# Nanobody variants against acylphosphatase

Target, acylphosphatase: MAEQIKSASRERMTILGDVDAVSFVPWIRRHAAKLGLVQTISSTSTGRIELDVAGPVELIDMMEMGCSLGPIDVWVEAIHRAPIKGETG

Starting nanobody (VHH): QVQLQESGGGLVQPGGSLRLSCAASGFTFSSNGMSWVRQAPGKGLEVVSDINSSGGSTTYADSVRGRFTISRDNAKNTLYLQMNSLKPEDTAVYYCAKPGRQTHGNAELYRGPGTQVTVSS

Folding the sequences together gives this model.
């Protein structure tokens, strides 16, 4: 039980597509907060958002699904995930 | 082999209630978080509610908070959505969804064929 709750992971998500709508980053922050995940937007550029997420991996899976749907005014073509190692130093 | 089958939709008046069910098979249900997503006419998919594998953690879209309740019965491999105080804007096809795997570069989800909920004034 306690180890499942403590099975925190840190991952970088790269969200690609028509994702430049001004509403999307606030939506991402709010959705992560609802799931109890820690997020940091690490960069934004045309058609690309990078963020770091930390928390239980099953909640990160749900975060990815939520981002792929997003608010109605975005179109997500792909989401890539990569583990983050040695970054907490 | 993931199979998801939604049921319980229908036509209801505003203020009414419905309870959706989703029968799951072809995977270890109790090891997976699950979601309800919906698609209103002419719109994209929207996450309505999430529940973790044990049922101990849940989320809701702001538009349904306080009106909808997600739950699961891991012994019966079934996901539920209790929908109270229904509004016309809740009209949509509702899908039971499981997050996809990370083996491809694209965001993916597994979902059933959906169940229609129509709330008409």
């Amino acid at each position: 039980m306690a180890e499942q709750i403590k099975s925190a992971s840190r991952e970088r998500m790269t969200i690609l597509g028509d994702v430049d709508a001004v509403s999307f980053v606030p939506w991402i922050r709010r959705h992560a907060a609802k799931l109890g995940l820690v997020q940091t937007i690490s960069s934004t550029s045309t058609g690309r958002i990078e963020l770091d997420v930390a928390g239980p991996v099953e909640l990160i899976d749900m975060m990815e699904m939520g981002c792929s749907l997003g608010p109605i005014d975005v179109w997500v073509e792909a989401i890539h995930r990569a583990p983050i190692k040695g970054e907490t130093g | 082999q993931v199979q998801l089958q939604e049921s319980g939709g229908g036509l209801v008046q505003p203020g009414g209630s419905l309870r959706l069910s989703c029968a799951a098979s072809g995977f270890t249900f109790s090891s997976n978080g699950m979601s309800w997503v919906r698609q209103a006419p002419g719109k994209g998919l929207e996450v309505v509610s999430d529940i973790n594998s044990s049922g101990g953690s849940t989320t809701y879209a702001d538009s349904v908070r306080g009106r909808f309740t997600i739950s699961r019965d891991n012994a019966k491999n079934t996901l539920y959505l209790q929908m109270n105080s229904l509004k016309p804007e809740d009209t949509a096809v509702y899908y039971c969804a499981k997050p996809g795997r990370q083996t491809h570069g694209n965001a993916e989800l597994y979902r059933g064929p959906g169940t229609q909920v129509t709330v008409s004034s």

The site lay mainly on target helices, with R30, K34 and L35 on one side and a stretch from E58 to L69 on the other. In the starting design, binder P99 and L109 of CDR3 rested on target M65, while binder framework residues V37, L45 and V47 gathered around target L69. Among the polar contacts, binder S53 hydrogen-bonded to target E58, and binder D62 formed salt bridges with target R30 and K34.

All structures and binding outcomes here were computed predictions, and none was measured. Numbering is sequential along each chain and follows no antibody scheme. Each variant was compared with the parent sequence, meaning the best design up to that point.

## 1. L109→P

Binder L109, in CDR3, lay against target M65. Proline in its place was predicted to improve binding, and the substitution was carried forward. P109 kept the M65 contact and also reached target L69, while binder V47 shifted from L69 to target G66. The compact ring may have fitted this hydrophobic patch better, and it may also have stiffened the loop.

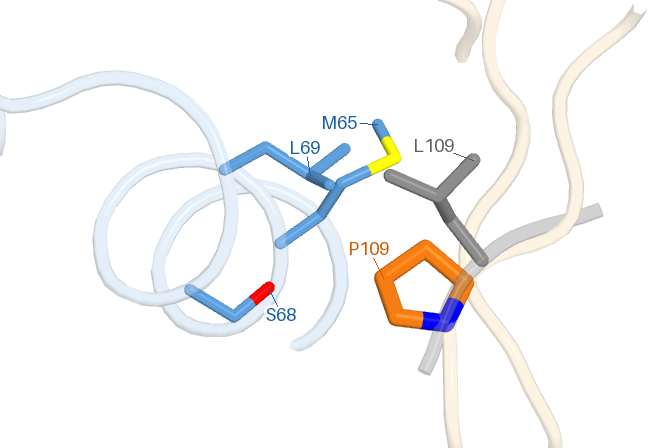
L109→P with target M65, S68 and L69, showing the old side chain in gray, the new one in orange and target residues in blue. Dashes in these pictures mark polar contacts in a single prediction; some don't hold up in repeat predictions, and the text doesn't count them.

## 2. S35→R

Binder S35, in CDR1, only grazed target M62 and M65. With arginine there, computed binding went down sharply. The nanobody could not be placed reliably on the target, so no new contacts could be read. A long, charged side chain probably had neither room nor a partner beside the two methionines.

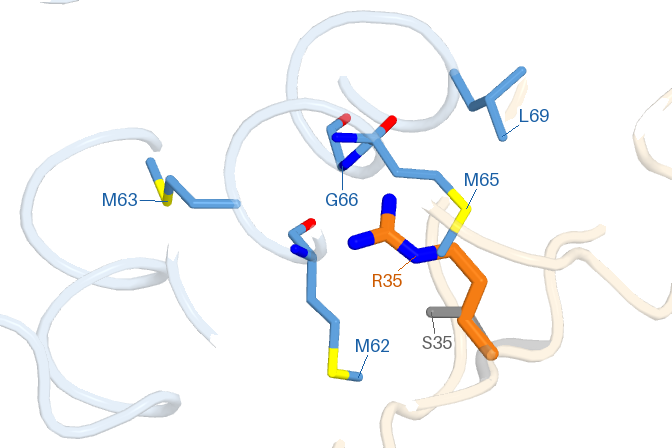
S35→R laid onto the parent's pose, with target M62, M65, G66 and L69.

## 3. G33→N

The backbone of binder G33, also in CDR1, hydrogen-bonded to target E58. Asparagine was expected to hurt badly, and it left the binding arrangement uncertain. Glycine lets a backbone approach closely, so an added side chain may have crowded the target helix.

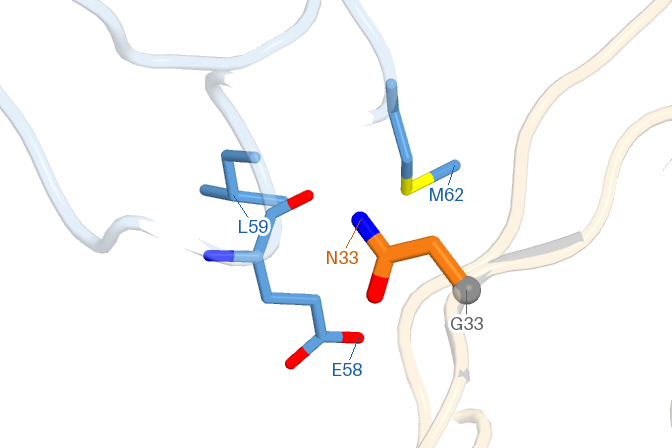
G33→N overlaid on the parent's pose, beside target E58, L59 and M62.

## 4. D50→S

In the parent sequence, binder D50 of CDR2 hydrogen-bonded to target H31 and sat against target L35 and M62. The serine variant was predicted to bind far more weakly. Only a faint contact with M62 remained, which suggested that serine was too short to span the two sides of the site.

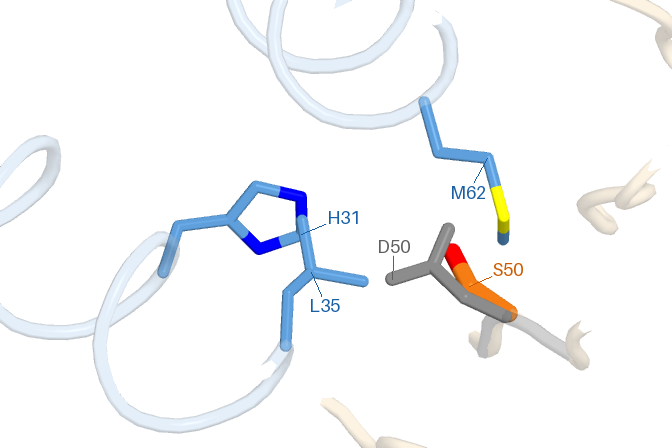
D50→S with target H31, L35 and M62.

## 5. Q102→Y

Binder Q102, in CDR3, leaned on target D61. Tyrosine was predicted to impair binding. It gave up D61 and merely brushed target R81. The hydrogen bond from binder G33 to target E58 also disappeared, as did the contact of binder V47 with target G66. The bulky ring may have shifted the nanobody without finding a useful surface of its own.

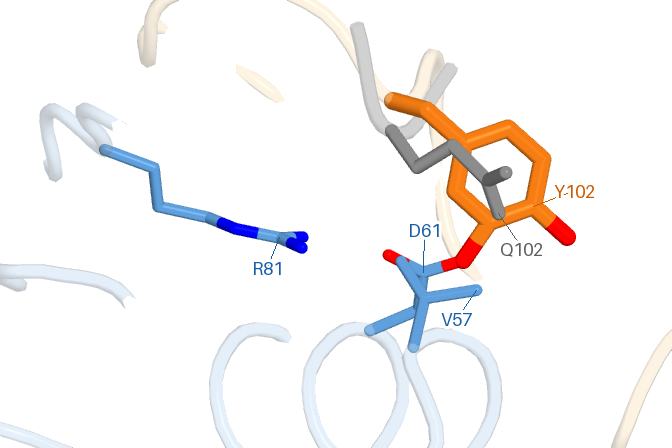
Q102→Y with target V57, D61 and R81.

## 6. S35→W

Tryptophan replaced binder S35, the small residue in light contact with target M62 and M65. A large loss of binding was predicted, and no dependable pose emerged. Since a hydrophobic ring failed as the charged arginine had, size was the likelier problem.

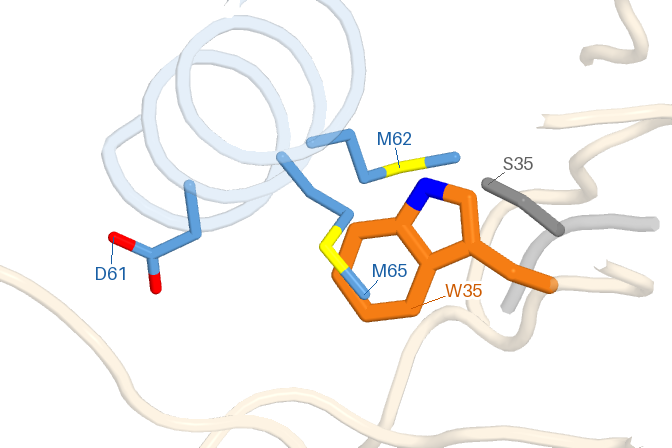
S35→W with target D61, M62 and M65.

## 7. P99→L

Binder P99, in CDR3, nestled against target D61 and M65. Computed binding went down steeply with leucine, and the complex was too uncertain to interpret. Although leucine is hydrophobic, it probably could not reproduce the compact shape or backbone restraint of proline.

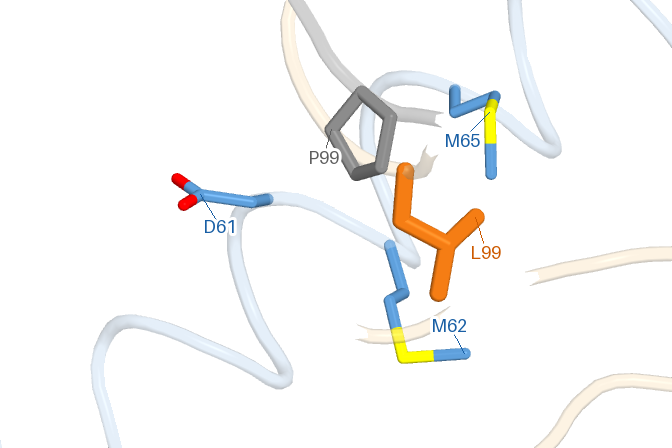
P99→L placed on the parent's pose, with target D61, M62 and M65.

## 8. D50→Q

Glutamine took the place of binder D50, which touched target H31, L35 and M62. This variant was predicted to bind much more weakly. Q50 still hydrogen-bonded to H31 and lay on M62, even adding a bond to the M62 backbone, but it lost L35. Among other shifts, binder P99 came off target D61, and binder R101 approached the similarly charged target R81.

The H31 bond alone was apparently not enough. Serine and glutamine both gave up the negative charge and the L35 contact, so aspartate's charge, its length or both may have mattered.

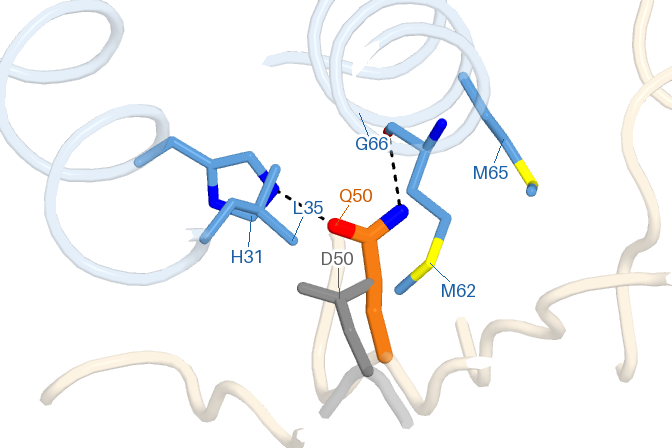
D50→Q with target H31, L35, M62 and M65.

## 9. A97→W

Binder A97, at the base of CDR3, made marginal contact with target M65 and L69. Tryptophan was predicted to impair binding severely, and it gave no trustworthy placement. The space between alanine and the helix was probably much too small for an indole ring.

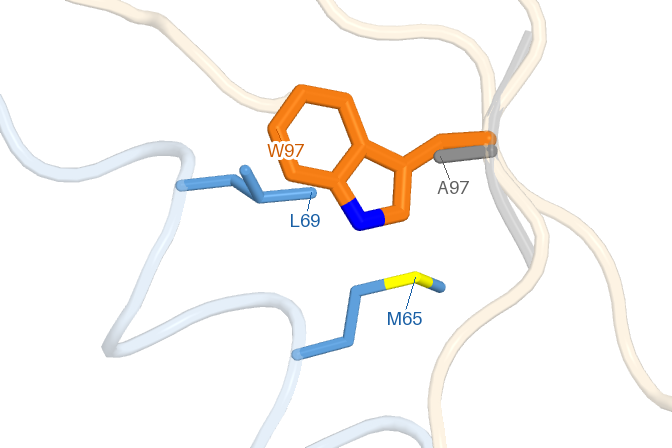
A97→W superimposed on the parent's pose, with target M65 and L69.

## 10. G33→A

Alanine added a methyl group at binder G33, whose backbone bonded to target E58. The substitution was expected to hurt, though less than asparagine. A33 pressed against target E58 and M62, but the backbone hydrogen bond was gone. Together, the two variants suggested a tight spot where the penalty grew with side-chain size.

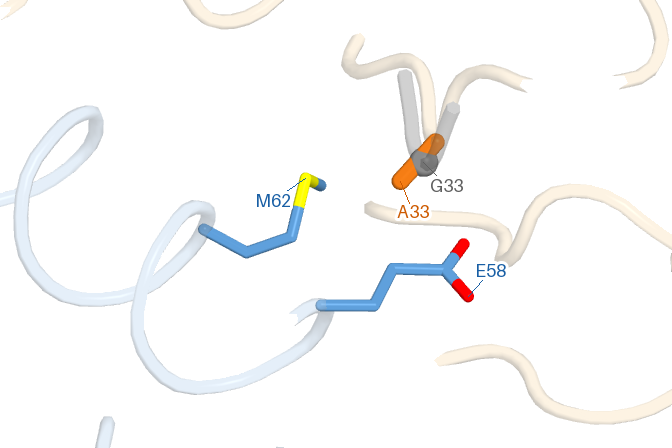
G33→A with target E58 and M62.

## 11. T59→Y

Binder T59, in CDR2, rested on target K34 and L35. With tyrosine, the nanobody was predicted to bind far more weakly and had no well-defined pose. The ring may have pushed this edge of the interface apart, where binder Y60 and D62 also engaged target K34.

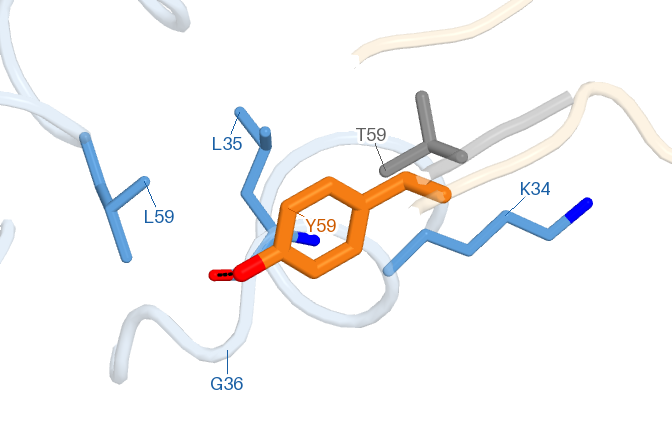
T59→Y with target K34, L35, G36 and L59.

## 12. S57→T

Binder S57, in CDR2, had no consistent contact with the target. Computed binding went up with threonine, which joined P109 in the parent sequence. T57 lightly touched target L35 and L59, and an unfavorable approach of binder R65 to target R30 was no longer seen. The extra methyl group may have helped cover the two leucines, although such slight contacts offered only a partial explanation.

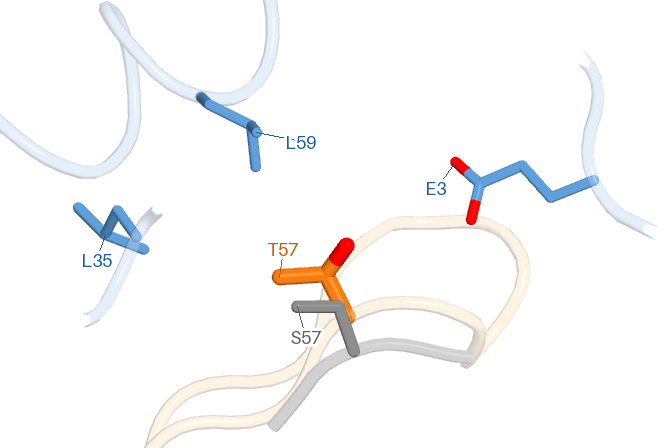
S57→T with target E3, L35 and L59.

## 13. A97→F

In the updated parent sequence, phenylalanine replaced binder A97, which just reached target M65 and L69. It was expected to hurt greatly. As with tryptophan, no reliable complex was obtained, supporting the inference that an aromatic ring did not fit here despite the hydrophobic neighbors.

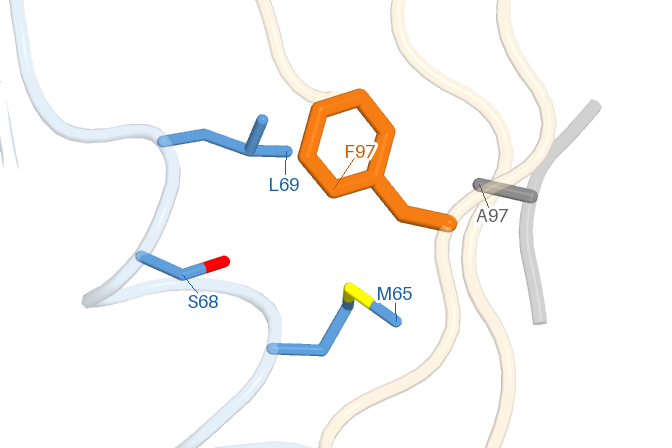
A97→F with target M65, S68 and L69.

## 14. T59→Y

Tyrosine again replaced binder T59 against target K34 and L35, this time with binder T57 nearby. Computed binding once more went far down, and the pose was unresolved. The same result in both backgrounds pointed to a poor fit of tyrosine at this position.

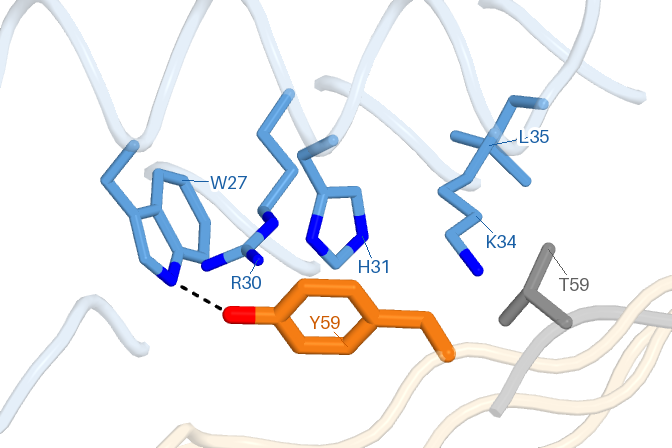
T59→Y with target W27, R30, H31, K34 and L35.

## 15. M34→F

Binder M34, in CDR1, skimmed target M62. The phenylalanine variant was predicted to bind more tightly and became the parent sequence. F34 made only light contact with target M62 and M65. Binder T57 settled onto target L59, while binder G33 lost its backbone bond to target E58, which was evidently dispensable here.

Direct contacts did little to explain the gain. This position usually points into the nanobody core, so phenylalanine may have acted by adjusting the loops from beneath.

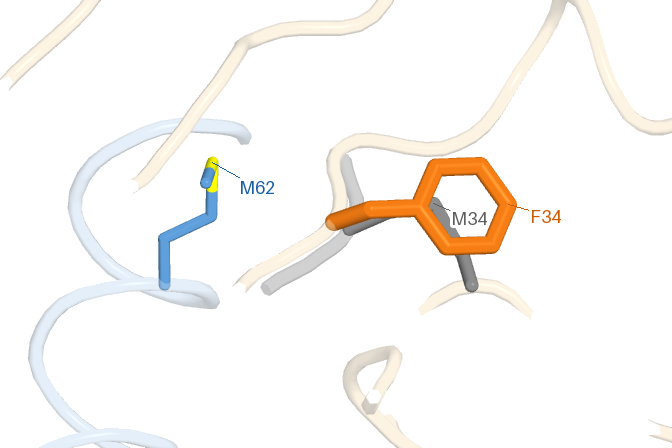
M34→F with target M62.

## 16. H104→S

Binder H104, in CDR3, made no lasting contact with the target. Serine left predicted binding essentially unchanged and was not kept. S104 also stayed clear of the target. Elsewhere, binder Q102 gained hydrogen bonds to target D61 and the E58 backbone, while binder P109 lost target L69. These shifts may have cancelled out or mattered little.

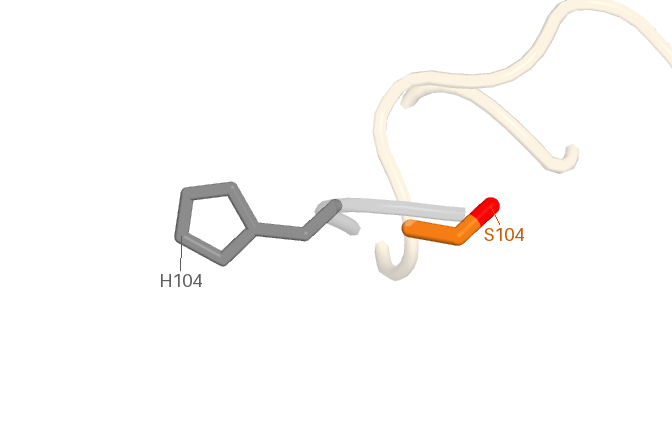
H104→S, with no target residue near enough to be drawn.

## The final design and what the target wants

The best design carried L109→P/S57→T/M34→F and was predicted to bind far more tightly than the start, with a confidently modelled interface.

Final sequence: QVQLQESGGGLVQPGGSLRLSCAASGFTFSSNGFSWVRQAPGKGLEVVSDINSSGGTTTYADSVRGRFTISRDNAKNTLYLQMNSLKPEDTAVYYCAKPGRQTHGNAEPYRGPGTQVTVSS

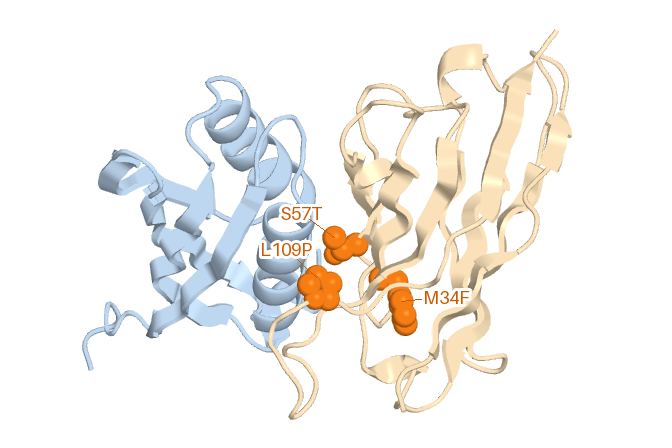
The final complex, with the target in pale blue, the binder in pale orange and the substituted side chains F34, T57 and P109 as orange spheres.

The predictions favored compact side chains over the target's hydrophobic strip of M62, M65 and L69. Binder P99 and P109 covered it, helped by framework L45, and binder position 50 did best as aspartate, spanning target L35 and M62. Threonine suited binder positions 57 and 59, against target L59 and the K34–L35 pair respectively. Phenylalanine was favored at binder position 34, probably as internal support.

Polar contacts bordered this center in the final model. Binder S53 bonded to target E58, the binder Y60 backbone to target K34, binder D62 to target R30 and K34, and binder R101 to target E64 and the I79 backbone. These binder positions were never varied, so their individual contributions remained untested.

The predictions disfavored the side chains tried in place of binder G33, bulky residues at binder S35, T59 and A97, and the replacements tried for binder D50, P99 and Q102. A small residue in only light contact with this target did not necessarily mark room for a large one.